Client: My target is DNA-directed RNA polymerase subunit epsilon: MIYKVFYQETKDSSPRREQTKTLYLDIDAQTELDGRIQARQLVEEKIAYNIELIELLSDKHLEYEKETGAFQLTEF

My starting design is a 78-residue minibinder: GEVDGVTWVRTLREKVEEPDGREHTLYDVFATVTDPEGKVATYETEVEVVNPNYSDAEVRLLMDYLVEPNLGFILESN

Computed backbone of the complex, before any changes:
């Protein structure tokens, strides 16, 4: 499953559009909840900053992001 | 394309506490976009708000961040 993670690289947790970044993770988990936990843990371990949102992408949304060239998996 | 009339609603789906005490707040987010020609497109997604300390105003702002980047997908899906 593909998770889109919204985060900031600053320690200030206040949401700011210009500071919000995104990354994409491919996580193979048994349940959505397990996948969300793994996604959060992985980003916190590697980036160690402010995670705002985690969105689970539908197949249609993922296909759109691939077609537009916006999609790039993050590898740690 | 320029887009007017973007609205969204979040509905609490569930709160789940992890074994380490970390709380997940999951929302269903429904967005409606009306283009300048009056066509209506809808988008539904499932999102987790990770920081439990965000105010309601901050969560609303984050939902704008969720919807705005996806406007192209929303319009094309309809």
């Amino acid at each position: 499953m593909i998770y889109k993670v919204f985060y900031q690289e600053t320690k200030d947790s206040s949401p700011r559009r210009e500071q919000t970044k995104t990354l994409y993770l491919d996580i193979d988990a048994q349940t959505e909840l397990d996948g969300r936990i793994q996604a959060r843990q992985l980003v916190e371990e590697k980036i160690a900053y402010n995670i705002e949102l985690i969105e689970l992408l539908s197949d249609k949304h993922l296909e759109y992001e691939k077609e537009t060239g916006a999609f790039q998996l993050t590898e740690f | 394309g320029e887009v007017d009339g973007v609205t969204w609603v979040r509905t609490l789906r569930e709160k789940v506490e992890e074994p380490d005490g970390r709380e997940h707040t999951l929302y269903d987010v429904f967005a409606t976009v009306t283009d300048p020609e009056g066509k209506v497109a809808t988008y539904e997604t499932e999102v987790e708000v990770v920081n439990p300390n965000y105010s309601d105003a901050e969560v609303r702002l984050l939902m704008d961040y969720l919807v705005e980047p996806n406007l192209g997908f929303i319009l094309e899906s309809n």

Where does it sit?

Consultant: Its fourth strand pairs with the target strand around E52 to L56. Neighbouring binder strands face target R36 and R40, while its helix runs past target P15, R17, H61 and Y64. Nothing here is measured in a lab: structures and outcomes alike are computed.

Client: Binder V47, V49 and V50 lie along that target strand, with V50 making a backbone hydrogen bond to target E52. Might V47->N + V49->F + V50->K be expected to bind more poorly?

Consultant: Yes, far poorer binding is expected, so the starting design remains our baseline. The mutant has no reliable placement, leaving its contacts unknown. Losing small, strand-favouring side chains may disturb the pairing, but no single replacement can be blamed.

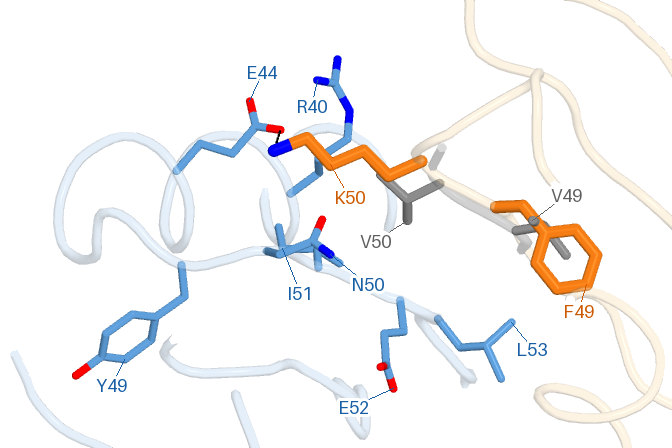
Binder V50->K and V49->F near target R40, E52 and L53, with old side chains gray, new ones orange and target residues blue. Each close-up shows one of several predicted models, with close polar atoms joined by dashes; some don't hold up in repeat predictions, and the text doesn't count them.

Client: Binder P19 has no steady contact, Y43 hydrogen-bonds to target E55 and H61, and Y65 lies against target P15, R16 and R17, bonding to their backbone. Is P19->H + Y43->F + Y65->W predicted to bind more tightly than the baseline?

Consultant: Yes, tighter binding is predicted, and this becomes the baseline. H19 rests against target L33 and I37, W65 covers the same stretch without the hydrogen bonds, and F43 only grazes its former partners. Added packing may outweigh the lost bonds, though the credit cannot be divided.

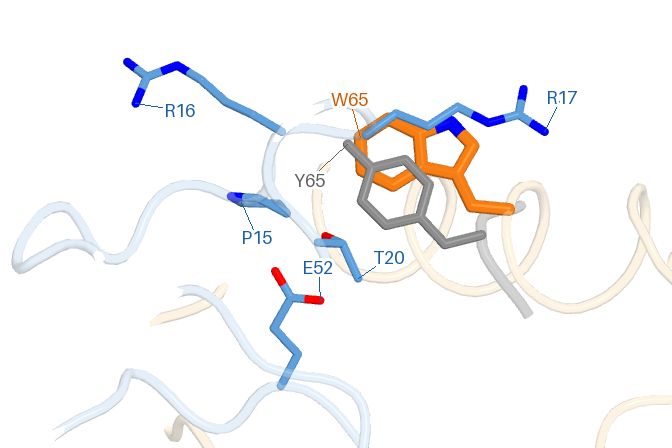
Binder Y65->W beside target P15, R16 and R17.

Client: In the binder helix, G72 grazes target Y64, and F73 lies against target K60, H61 and Y64. What would you anticipate from G72->L + F73->N?

Consultant: Essentially no change in predicted binding, so the baseline stays. L72 finds no steady partner and N73 keeps only target Y64. The contacts don't explain why that loss is tolerated.

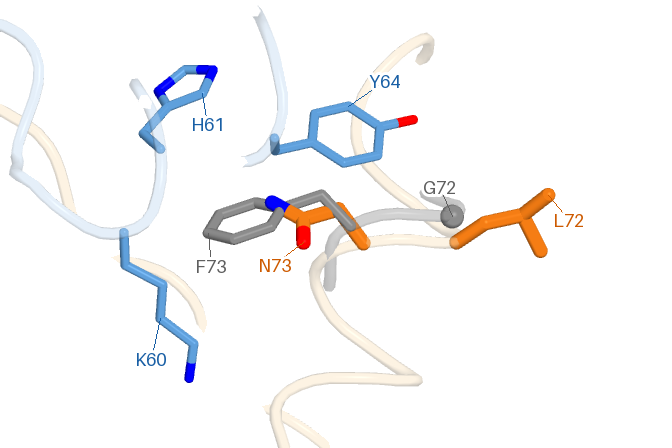
Binder F73->N and G72->L near target K60, H61 and Y64.

Client: Consider F73->M, replacing the ring on that same patch. Does it raise, lower or preserve binding?

Consultant: It raises predicted binding and is carried forward. M73 keeps the packing with target K60, H61 and Y64 but loses a backbone hydrogen bond to Y64. Elsewhere, binder H24 gains hydrogen bonds to target R36 and R40. Perhaps the flexible side chain lets the binder settle differently.

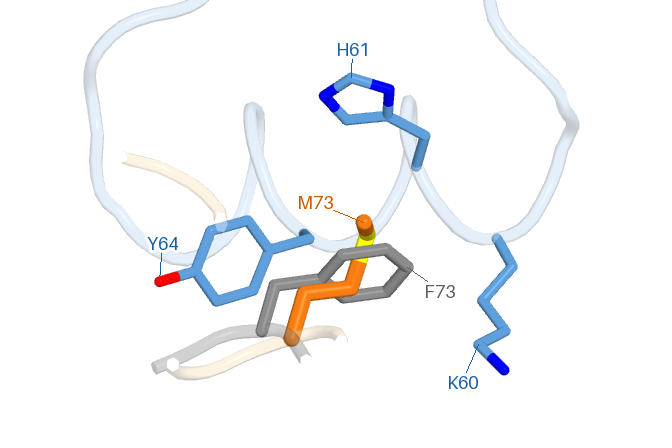
Binder F73->M beside target K60, H61 and Y64.

Client: Binder P69 only brushes target R17 and Y64, while M73 covers that patch. Might P69->D + M73->F be expected to bind more poorly?

Consultant: No; it is expected to bind better, and becomes the baseline. D69 forms a salt bridge with target R17, and F73 regains its backbone bond to target Y64. Since this mutant differs from the earlier F73 baseline only by D69, the aspartate earns the credit, plausibly by pairing charges and removing a helix proline.

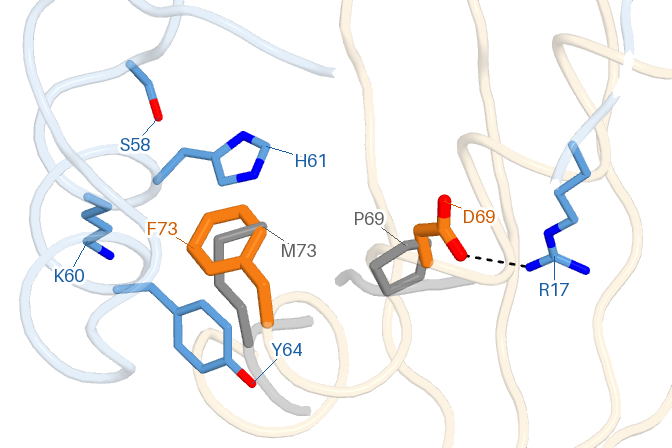
Binder M73->F and P69->D with target R17, K60, H61 and Y64.

Client: Binder loop residue Y54 touches target P15 and E52 and hydrogen-bonds to target N50; F73 is back on its patch. Is Y54->R + F73->T predicted to bind more tightly?

Consultant: No; predicted binding is weaker, so neither is kept. R54 makes a salt bridge with target E52, but T73 holds only target Y64, and salt bridges to target R36 and E44 disappear. Threonine's beta-branched side chain may suit the helix poorly, though either replacement could be responsible.

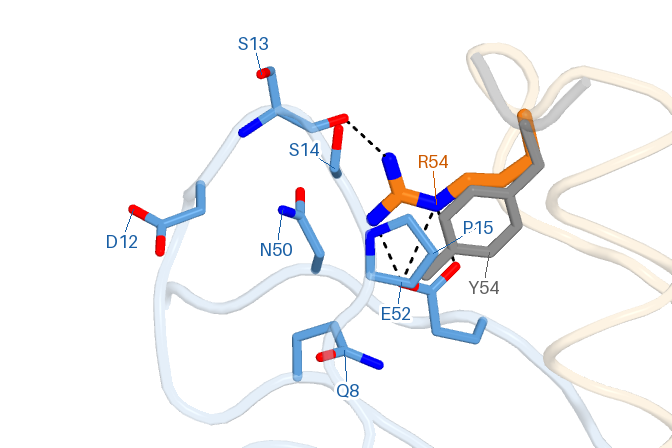
Binder Y54->R near target S13, P15, N50 and E52.

Client: Binder helix residue N70 hydrogen-bonds to target H61. What would you anticipate from N70->D?

Consultant: A decline in predicted binding, so N70 stays. D70 keeps that bond and gains a salt bridge with target K4, but sits close to target E55 and E65. Repulsion from those acids probably outweighs the gain.

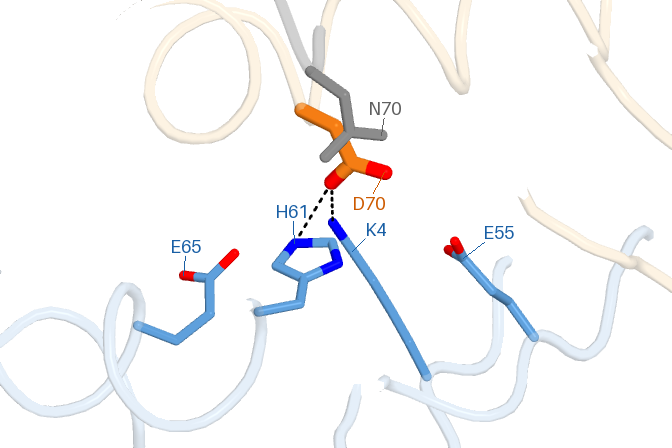
Binder N70->D among target K4, E55, H61 and E65.

Client: Consider V47->I + N70->D + G72->P, where the old residues touch target E55, H61 and, faintly, Y64 respectively. Does it raise, lower or preserve binding?

Consultant: It lowers predicted binding sharply and is dropped. I47 contacts target I54 and E55, P72 meets target Y64, and D70 again faces the acids. The fall exceeds that from D70 alone, suggesting an added cost from the other replacements or their combination.

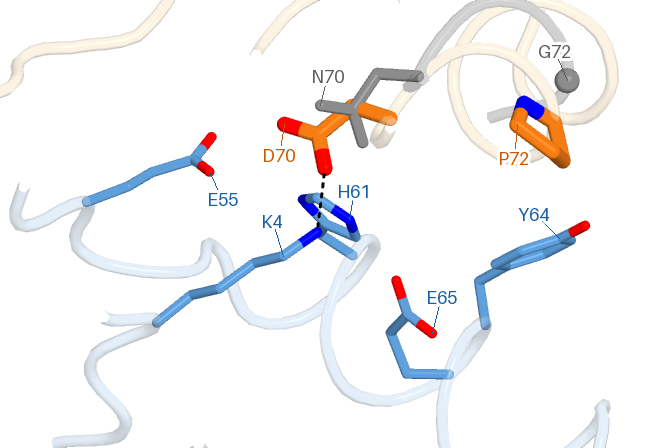
Binder N70->D and G72->P near target E55, H61, Y64 and E65.

Client: Binder T45, on the pairing strand, rests against target E55 and hydrogen-bonds to it. Might T45->K be expected to bind more poorly?

Consultant: Yes, much poorer binding is expected, so T45 stays. K45 forms a salt bridge with target E55 and a hydrogen bond to target H61, yet bonds to target R36 and R40 are lost elsewhere. A long side chain replacing a compact, strand-favouring one may shift the whole sheet.

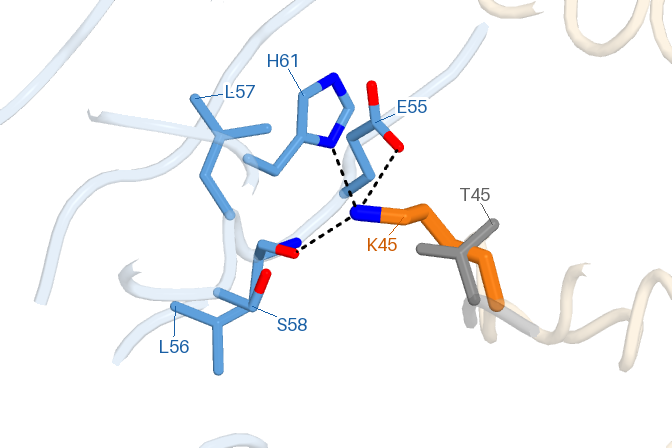
Binder T45->K near target E55 and H61.

Client: In the binder helix, L62 leans on target P15 and G72 skims target Y64. Is L62->I + G72->P predicted to bind more tightly?

Consultant: No, predicted binding is essentially unchanged, and the baseline holds. I62 keeps target P15 and adds target L53, P72 remains marginal, and binder F73 loses its backbone bond. These look like minor adjustments.

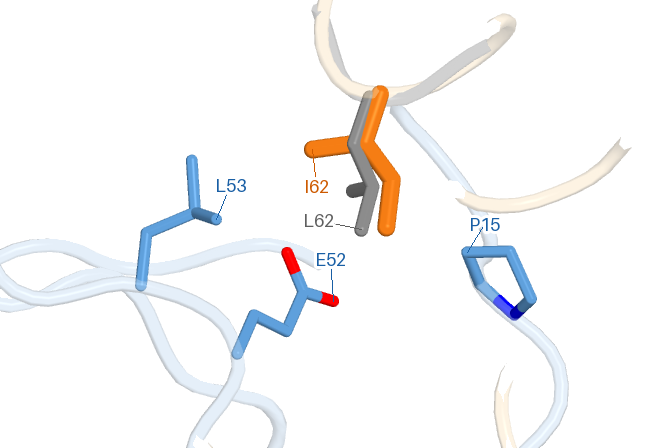
Binder L62->I beside target P15, E52 and L53.

Client: Binder E23 bonds through its backbone to target R40, A57 has no steady contact, and G72 hardly reaches target Y64. What would you anticipate from E23->K + A57->E + G72->P?

Consultant: Essentially no change in computed binding, so none is adopted. K23 retains the backbone bond, which probably explains why reversing its charge is tolerated. E57 and P72 engage the target little or not at all.

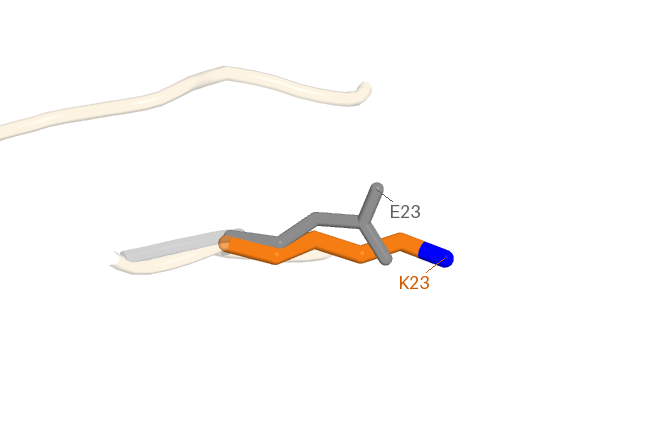
Binder E23->K, with no target residue near enough to draw.

Client: Consider L71->I, at a binder helix position with no steady target contact. Does it raise, lower or preserve binding?

Consultant: It is predicted to preserve it, and the baseline stands. I71 also has no target partner, so this conservative replacement presumably leaves the interface alone.

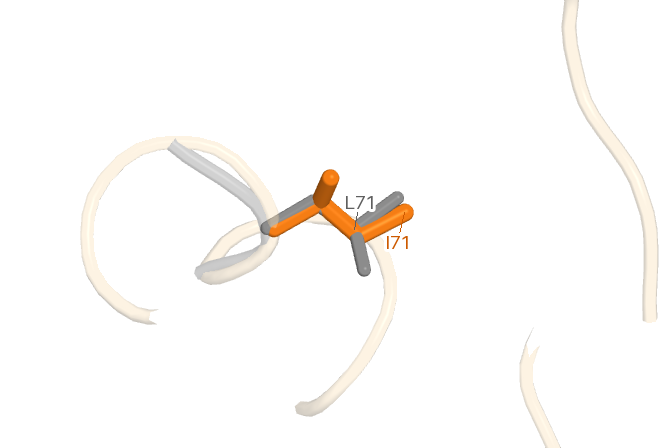
Binder L71->I, with no target residue within drawing range.

Client: Binder H24, on the third strand, hydrogen-bonds to target R36 and R40, and Y54 contacts target P15, N50 and E52. Might H24->E + Y54->S be expected to bind more poorly?

Consultant: No; similar binding is expected, so the baseline stays. E24 forms salt bridges with both arginines, while S54 hydrogen-bonds to target E52 but gives up the ring's packing. A gain may offset a loss, or both may matter little.

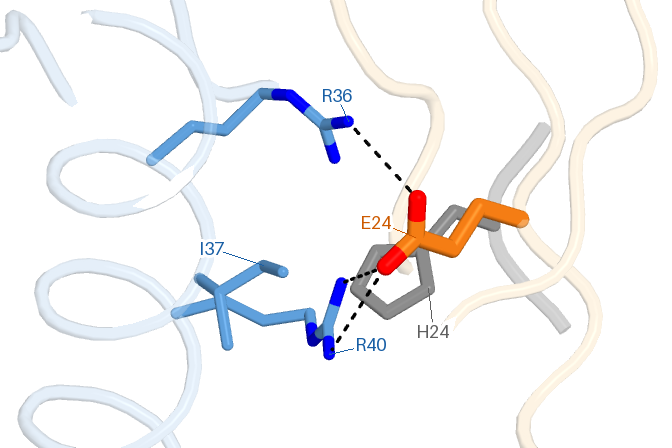
Binder H24->E near target R36, I37 and R40.

Client: Binder L62 touches target P15. Is L62->I by itself predicted to bind more tightly?

Consultant: No, modelled binding is essentially unchanged, and L62 stays. I62 again touches target P15 and L53, suggesting either hydrophobic side chain serves here.

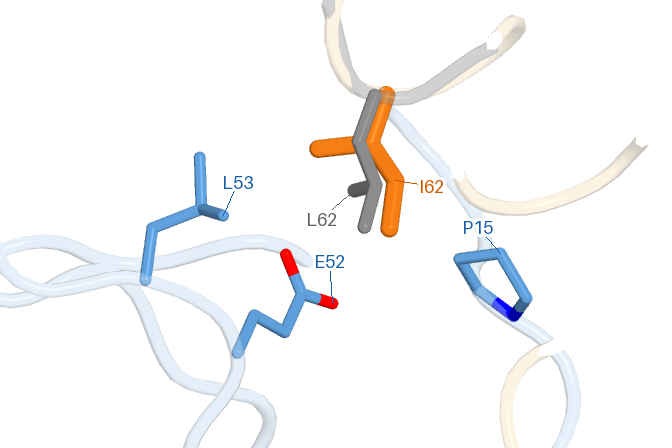
Binder L62->I with target P15, E52 and L53.

Client: Binder F73 spans target K60, H61 and Y64. What would you anticipate from F73->V?

Consultant: A large decline in predicted binding, so F73 stays. V73 still touches target H61 and Y64 but loses K60 and the backbone bond, and distant bonds to target R36, R40 and E44 go too. Size alone is an unlikely cause, since asparagine is tolerated alongside L72 in an earlier baseline. Valine and threonine share beta-branching, which may fit this helix position badly.

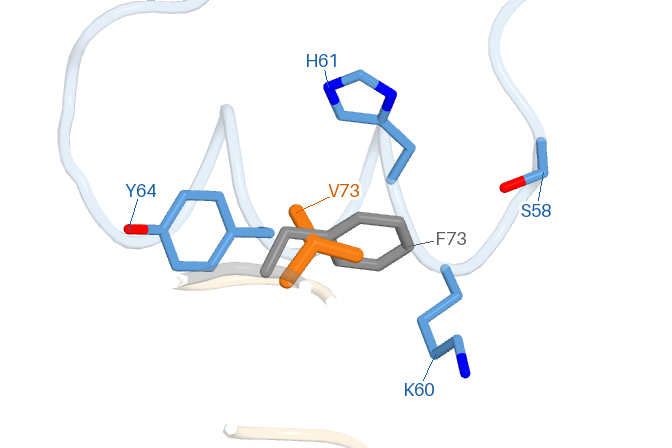
Binder F73->V beside target K60, H61 and Y64.

Client: Consider G72->P alone, where the binder's glycine just brushes target Y64. Does it raise, lower or preserve binding?

Consultant: It preserves predicted binding, leaving the baseline in place. P72 also just brushes target Y64, and binder F73 loses its backbone bond at no evident cost. Proline often disrupts helices, but may be tolerated this close to the helix's end.

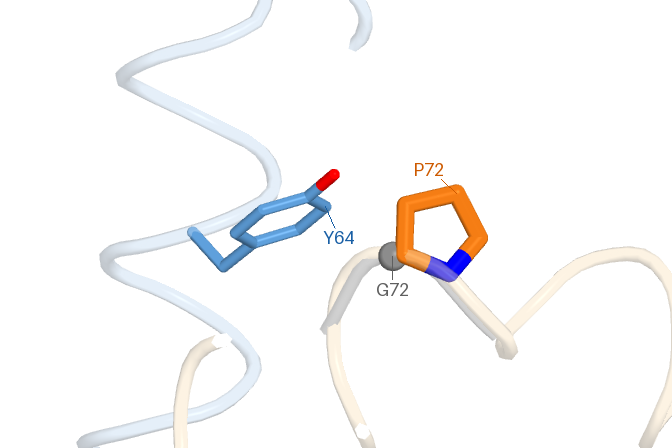
Binder G72->P next to target Y64.

Client: Which design comes out best?

Consultant: The one carrying P19->H + Y43->F + Y65->W + P69->D, which has a confidently modelled interface and is predicted to bind far better than the start: GEVDGVTWVRTLREKVEEHDGREHTLYDVFATVTDPEGKVATFETEVEVVNPNYSDAEVRLLMDWLVEDNLGFILESN

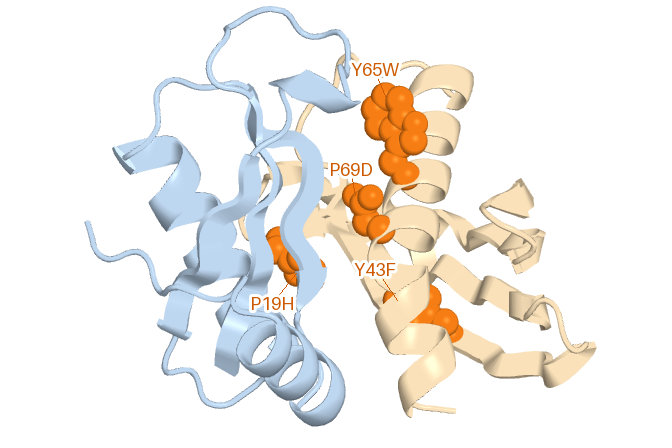
The whole final complex, with the target pale blue, the binder pale orange and side chains that differ from the start as orange spheres.

Client: So what does this target want from a binder?

Consultant: The predictions favor a paired strand and adjoining loop with compact side chains: binder T45 against target E55, and valines at 47, 49 and 50, whose individual importance is unresolved. Beside these, binder E17, E48 and H24 offer acidic or hydrogen-bonding partners to target R36 and R40, and binder H19 covers target L33 and I37.

Along the binder helix, they favor leucine or isoleucine at 62, an aromatic at 65 over target P15 to R17, aspartate at 69 for target R17, and neutral asparagine at 70. Position 73 suits phenylalanine or methionine; methionine does better alongside P69 but is untested with D69. Binder positions 23, 57, 71 and 72 appear tolerant.

They argue against lysine at binder 45, an acid at 70, beta-branching at 73 and replacing those valines together. A new salt bridge is not enough: judge it by the charges around it and by what the rest of the interface gives up.